Side-chain changes in a minibinder against an HTH marR-type domain-containing protein

The target is an HTH marR-type domain-containing protein, with the sequence: MNPQESRAWLGLVSVSQLLPHALDSQLLRDSELTHFEFTVLSALYVAPDSTLRMSKLAEETAATLPRLSHVCTRMGKRNLLERVPSAEDKRATDVVLTSAGRRLFIRSIPKHIELVRKLVIDALTPAQLDALAEISEVIGARLEGYEPA

The starting design, a 93-residue minibinder, is: DDEDEDDRYELIAAIIFIFFFIIMRSDDGDEEDYREIIEEAREMVEEIFDNERVKRAANDFLDVIKDYSPEAVAEWAVYLIMLIAYFMRRRRR

The two are predicted to dock like this:
Amino acid sequence: MNPQESRAWLGLVSVSQLLPHALDSQLLRDSELTHFEFTVLSALYVAPDSTLRMSKLAEETAATLPRLSHVCTRMGKRNLLERVPSAEDKRATDVVLTSAGRRLFIRSIPKHIELVRKLVIDALTPAQLDALAEISEVIGARLEGYEPA
Amino acid sequence: DDEDEDDRYELIAAIIFIFFFIIMRSDDGDEEDYREIIEEAREMVEEIFDNERVKRAANDFLDVIKDYSPEAVAEWAVYLIMLIAYFMRRRRR
């Protein structure tokens, strides 16, 4: 790996470690949510009827089913979502966003976006934003096609 | 699947409607009228959209934003529309 490649890679690694920590801290402080819980709420919010199969939600949040199940149990105790048997397959579980969960998610957005603007958006020029979007799309496509063993 | 896409398009339409309705009605910047504008938006959503799931989601959105400024509404609308479009694109694969 040459110096240019090393700088790019180490920069990406650094951002990938620091950014989730900052987002998690803000969401815990302002909304009593972890970043992963916020991700679960956002995936459900945009889903048809605010409902996703448990397996699909795990895929969309890049989580294992056991991790997701544990988190859904905690969020359920807070009345943010419910788990119900799927209408199509009684052995499968659907996750349904409640009105309380929907309202918490919507309420969490302004302060969250404020931080995203401060840390990322406002730090970059228009040309850098275009480059970031292009780079993220290329790398994201590779990651989505990657199947871990 | 077509039913799932209809709900998403209708939710997108509801968010876009709420955003433009509030912005067009809030042009004068009268903060005391803002809560009245929110209730008018609620009435219009009830008249325009028949899907109870979409209306419930739109009402939850209105309930939250009534305590914020029209500028904050713009940030929400853009973010939510982009989020919905993002997940719709990923699911087409």

All structures and binding effects described here come from computation rather than measurement.

Round 1 changes the binder's Leu80 to arginine (Leu80Arg), and computed binding goes down sharply. In the template, the best design so far, this fourth-helix leucine rests against the target's Tyr45 and Ile109. The arginine variant cannot be placed reliably on the target, probably because a long, charged side chain suits these nonpolar surfaces poorly.

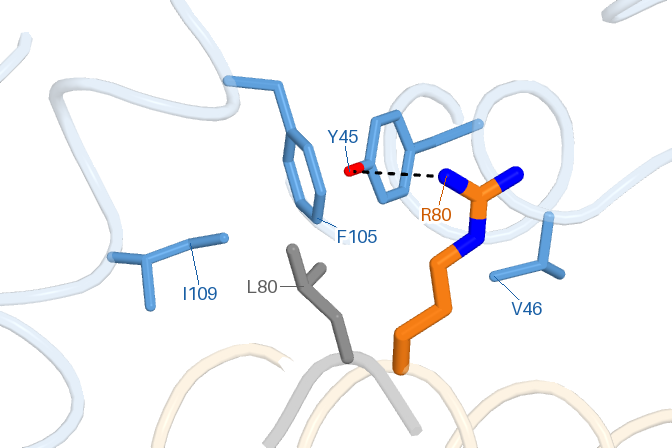
Leu80Arg, with the old side chain in gray, the new one in orange and target residues Tyr45, Val46, Phe105 and Ile109 in blue. Dashes in these pictures mark polar contacts in a single prediction; the discussion ignores those that don't recur across predictions.

In round 2, Arg91Glu, near the end of the same helix, leaves predicted binding about level. The arginine's salt bridge to target Glu60 gives way to a pairing of like charges. The binder's Arg90 takes up a bridge to Glu60, however, which may compensate. The template keeps Arg91.

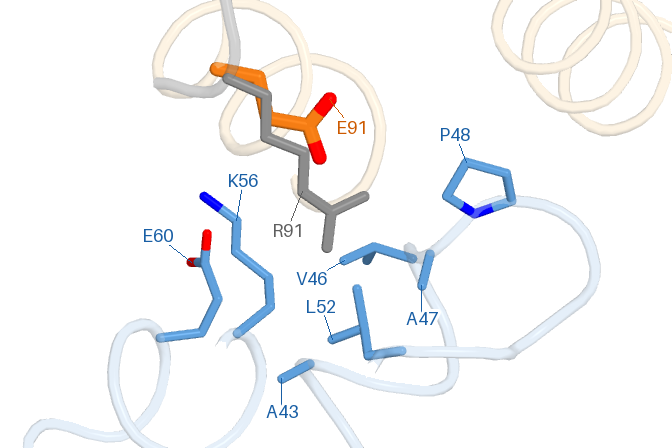
Arg91Glu beside target Ala43, Val46, Lys56 and Glu60.

Round 3 combines Ala57Gln and Asp60Ile in the third helix with Phe87Ile in the fourth, giving a poorer predicted binder. In the template, Ala57 lies against target Arg102, Asp60 forms salt bridges with Arg102 and Arg103, and Phe87 covers Ala43, Val46 and Glu60. Isoleucine cannot replace the aspartate's charge, but with no dependable model of the complex and several changes at once, the cause remains open.

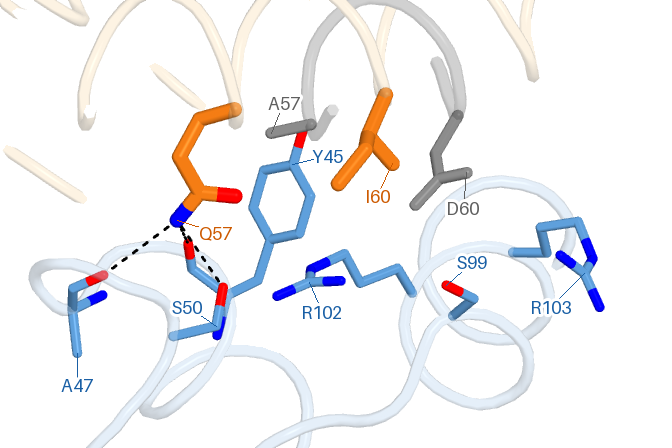
Asp60Ile and Ala57Gln near target Tyr45, Ser99, Arg102 and Arg103.

Arg93Asn, in round 4, makes little difference to computed binding and is not adopted. The binder's terminal arginine pairs with target Glu144, whereas asparagine finds no lasting partner. A salt bridge from a loose chain end may be worth little, or a new hydrogen bond from binder Arg91 to the backbone of target Val46 may offset its loss.

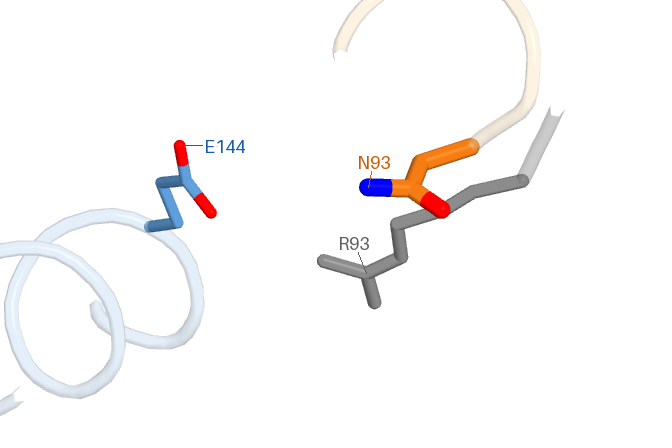
Arg93Asn and target Glu144.

Round 5 introduces Tyr79Met, which is predicted to impair binding. The tyrosine, on the fourth helix, lays its ring against target Ile109 and Ile113. Methionine is hydrophobic but flexible and has no flat face, which may be why its complex is modelled without confidence.

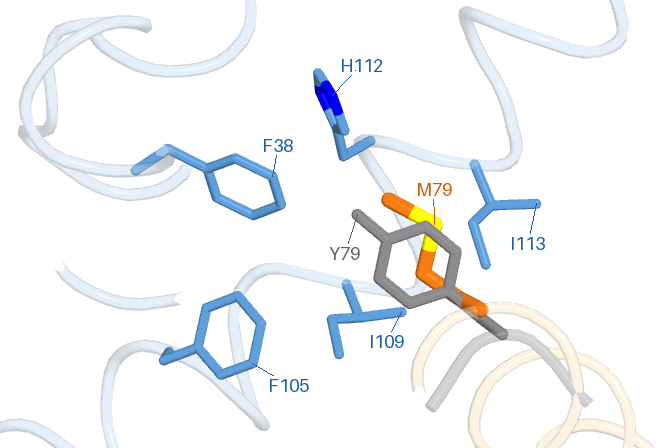
Tyr79Met among target Phe38, Phe105, Ile109 and Ile113.

With Tyr79Leu in round 6, the design is expected to be a much weaker binder. Again no reliable arrangement of the two proteins emerges. Leucine is shorter and branched, and its result suggests that hydrophobicity alone cannot stand in for the ring against the target's isoleucines.

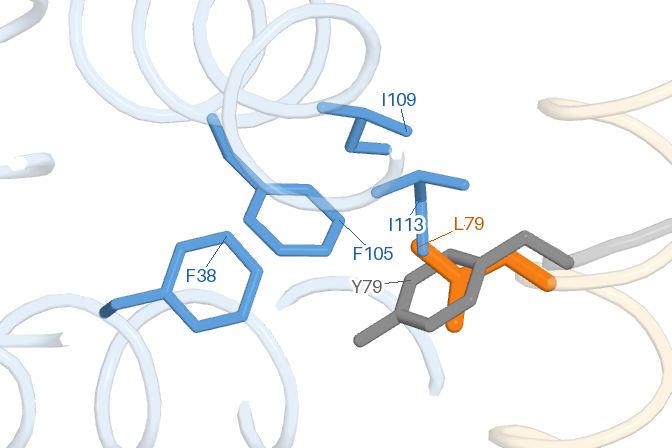
Tyr79Leu with target Phe38, Phe105, Ile109 and Ile113.

Round 7 tries Tyr79Phe, which scores about the same as the template. Phenylalanine preserves the contacts with target Ile109 and Ile113 and also reaches Phe38. Together, the three substitutions imply that the aromatic ring matters and the hydroxyl is dispensable. Tyr79 stays.

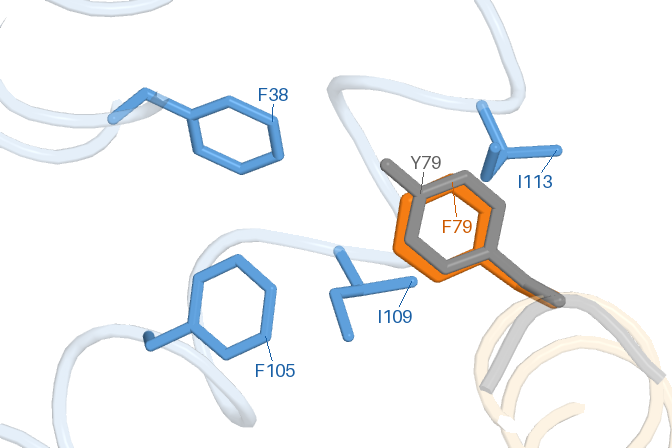
Tyr79Phe against target Phe38, Ile109 and Ile113.

In round 8, Leu83Ser sends computed binding steeply down. One helical turn beyond position 79, the binder's leucine nestles among target Ser42, Val46 and Phe105. Small, polar serine would probably leave this largely nonpolar space unfilled, and the variant's position on the target becomes uncertain.

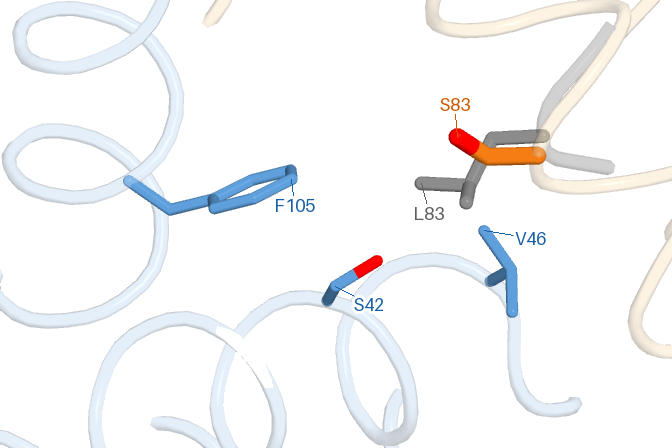
Leu83Ser near target Ser42, Val46 and Phe105.

Round 9 makes the change Arg53Gly in the third helix, and it is predicted to improve binding. The arginine leans on Asp49, in a target loop, without forming a salt bridge, while glycine hardly meets that residue. Removing a bulky side chain may let the helix settle more comfortably, though the contacts do not show why this helps. Gly53 enters the template.

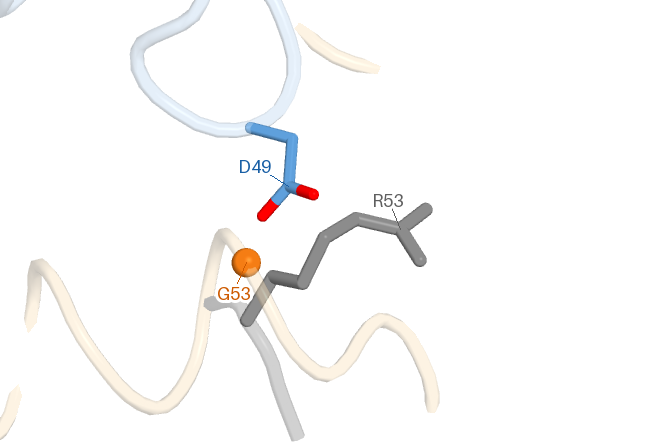
Arg53Gly beside target Asp49.

The round 10 variant, Asp60Thr, scores below the new template. The binder's aspartate accepts a hydrogen bond from target Ser99 and pairs with Arg102 and Arg103. Threonine still touches both arginines but loses the hydrogen bond and the salt bridges. Although other contacts shift too, the simplest reading is that this basic patch favors a negative charge.

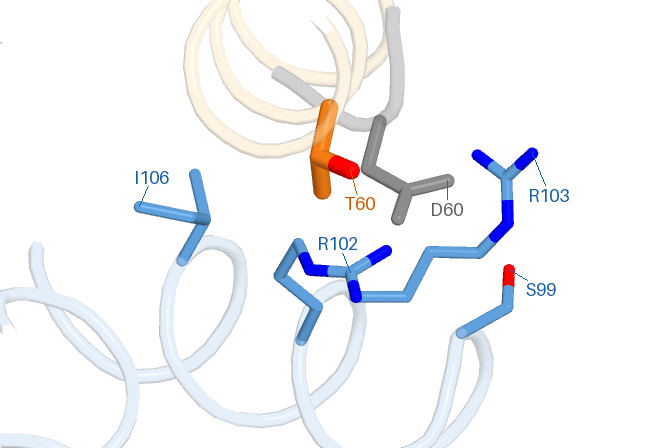
Asp60Thr facing target Ser99, Arg102 and Arg103.

Glu75Leu, in round 11, yields a better predicted binder and is carried forward. The glutamate, early in the fourth helix, forms a salt bridge with target Arg117. Leucine gives this up and lies against Pro110 and Ile113 instead. Extending the hydrophobic contact beside binder Tyr79 appears to be worth more than the ion pair.

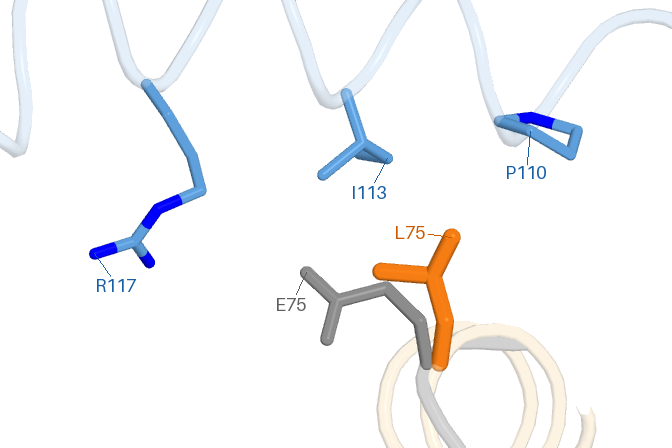
Glu75Leu with target Pro110, Ile113 and Arg117.

Round 12 brings together Val64Gln, Phe87Lys and Arg91Lys, and computed binding falls a long way. In the template, Val64 of the third helix sits among target Arg103, Ile106 and Arg107, Phe87 spans Ser42, Ala43, Val46 and Glu60, and Arg91 pairs with Glu60. The variant has no trustworthy bound structure. Making two nonpolar side chains polar could be responsible, but the individual effects cannot be separated.

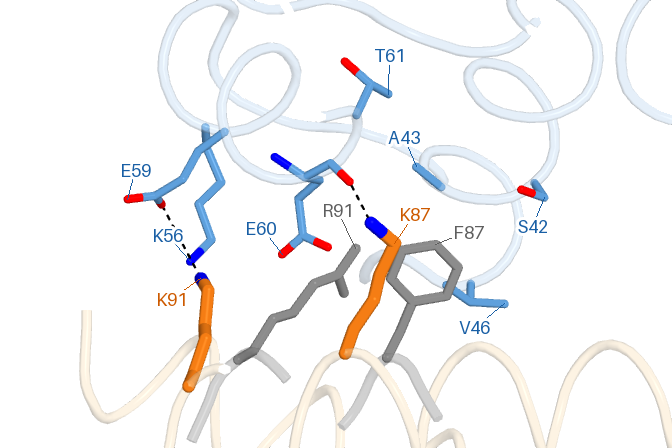
Phe87Lys and Arg91Lys near target Ser42, Ala43, Val46 and Glu60.

In round 13, Leu80Glu is predicted to impair binding severely. Glutamate stays against target Tyr45 and even forms a hydrogen bond with it, but loses the leucine's contact with Ile109. Binder Leu75 also leaves target Pro110. Since arginine fares badly here too, the site seems to disfavor charge of either sign.

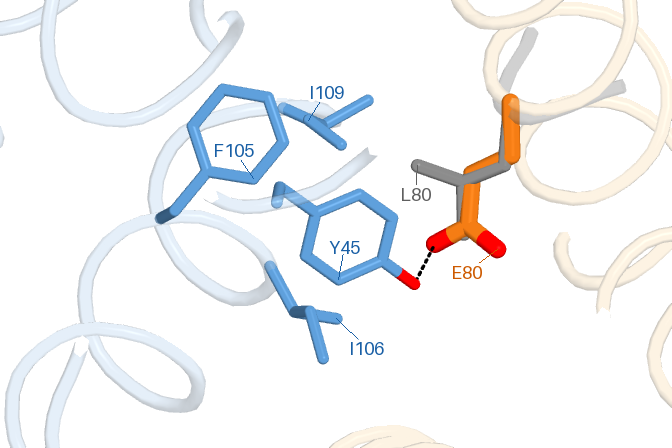
Leu80Glu among target Tyr45, Phe105, Ile106 and Ile109.

Computed binding goes up in round 14 with Asp7Glu, which joins the template. The first-helix aspartate rests on target Pro48, while the longer glutamate only grazes Pro48 and Asp49. Elsewhere, binder Arg91 gains contacts with target Ala47 and Leu52. Glutamate generally suits a helix better than aspartate, but its own contacts do not explain the gain.

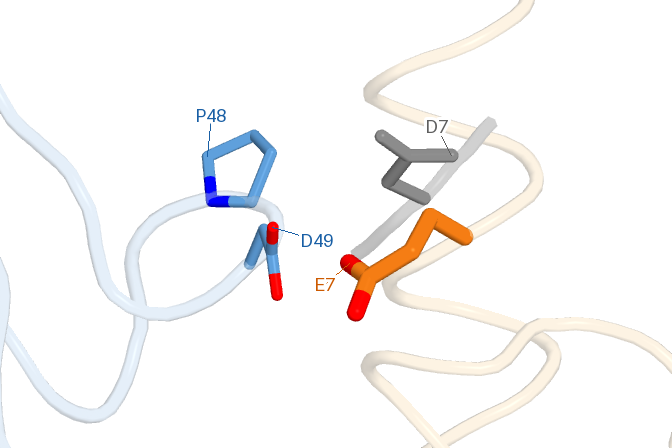
Asp7Glu beside target Pro48 and Asp49.

Round 15 tests Leu80Ile, and the result is expected to be a weaker binder. Isoleucine touches the same target residues, Tyr45 and Ile109, but branches closer to the backbone. That shape may shift the fit, since binder Ala57 loses contact with target Arg102 and binder Arg56 comes near that residue's like charge.

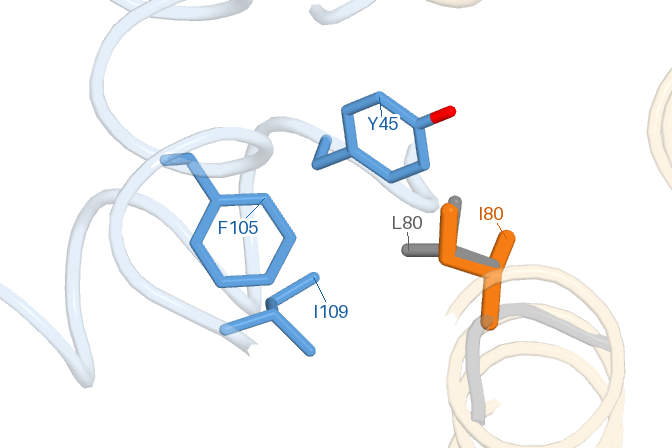
Leu80Ile with target Tyr45, Phe105 and Ile109.

In round 16, Arg8Ile, Glu36Arg and Leu80Ile together score below the template. Binder position 8 touches target Pro48 with either side chain, and position 36, in the second helix, has no persistent target contact in either form. Ile80 keeps Tyr45 but loses Ile109. Leu80Ile lowers predicted binding by itself, so it is a plausible cause, and the other changes do not make up for it.

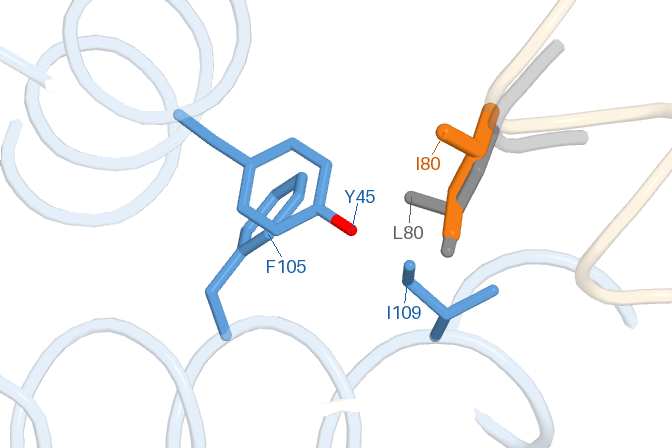
Leu80Ile, in the combined variant, near target Tyr45, Phe105 and Ile109.

Round 17 applies Phe87Lys alone, and computed binding holds roughly steady. In this template the phenylalanine touches just Val46 of the target, a contact that lysine keeps, presumably through its hydrocarbon stem. The result points toward Val64Gln or Arg91Lys as the difficulty in round 12, although Phe87 had a broader footprint then. Phe87 is retained.

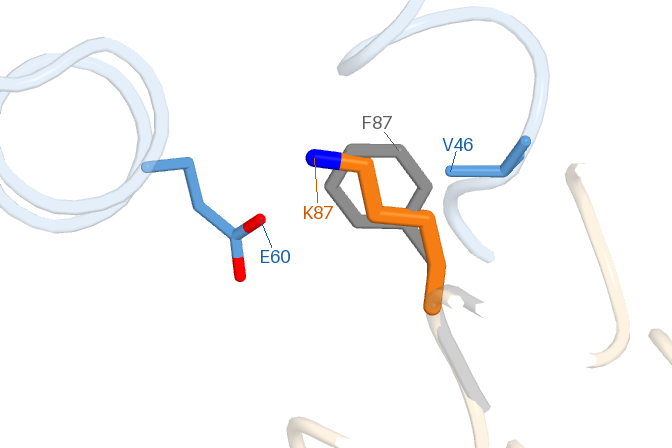
Phe87Lys beside target Val46 and Glu60.

Round 18 combines Trp76Met, Ile84Val and Arg91Glu, all in the fourth helix, and the design is expected to be a stronger binder. Met76 keeps the tryptophan's contacts with target Ile106 and Pro110 but gives up Ile109 and a hydrogen bond to the Ile106 backbone. Val84 touches target Val46, as isoleucine did. Glu91 abandons the arginine's contacts, including the salt bridge to target Glu60.

Meanwhile, binder Leu11 reaches target Tyr45, and binder Arg8 forms a hydrogen bond to the Val46 backbone. Smaller side chains may let the first helix sit closer, but no single change can take the credit, and Arg91Glu alone was neutral on the starting design. All three are kept.

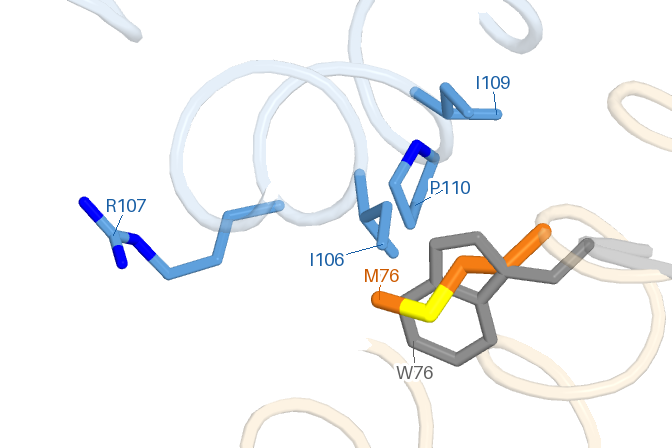
Trp76Met with target Ile106, Arg107, Ile109 and Pro110.

The best design overall therefore carries Asp7Glu, Arg53Gly, Glu75Leu, Trp76Met, Ile84Val and Arg91Glu. It is a far better predicted binder than the starting design, and its interface is modelled with confidence.

Its sequence is: DDEDEDERYELIAAIIFIFFFIIMRSDDGDEEDYREIIEEAREMVEEIFDNEGVKRAANDFLDVIKDYSPEAVALMAVYLIMLVAYFMRRERR

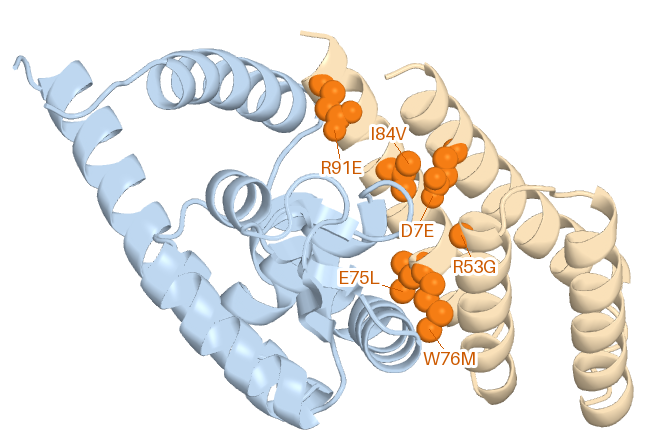
The final complex, with the target in pale blue, the binder in pale orange and side chains that differ from the start as orange spheres.

Against this target, the predictions favor a hydrophobic face on the binder's fourth helix, covering target Tyr45, Val46, Phe105, Ile106, Ile109, Pro110 and Ile113. Binder position 79 calls for an aromatic ring, either tyrosine or phenylalanine. Position 80 does best with leucine, and position 83 prefers leucine to serine. At position 75, leucine is favored over a salt-bridging glutamate, while methionine at 76 and valine at 84 are accommodated in combination.

On the third helix, the predictions favor aspartate at 60, facing target Ser99, Arg102 and Arg103, and glycine over arginine at 53. Nonpolar Phe61 and Val64 border target Ile106, though neither is tested alone. On the first helix, glutamate is preferred to aspartate at 7, beside the target's Pro48 loop. Binder positions 87, 91 and 93 tolerate the single substitutions tried. The changes to avoid, by these predictions, are a charge or isoleucine at 80, loss of the ring at 79, a small polar residue at 83 and removal of the negative charge at 60.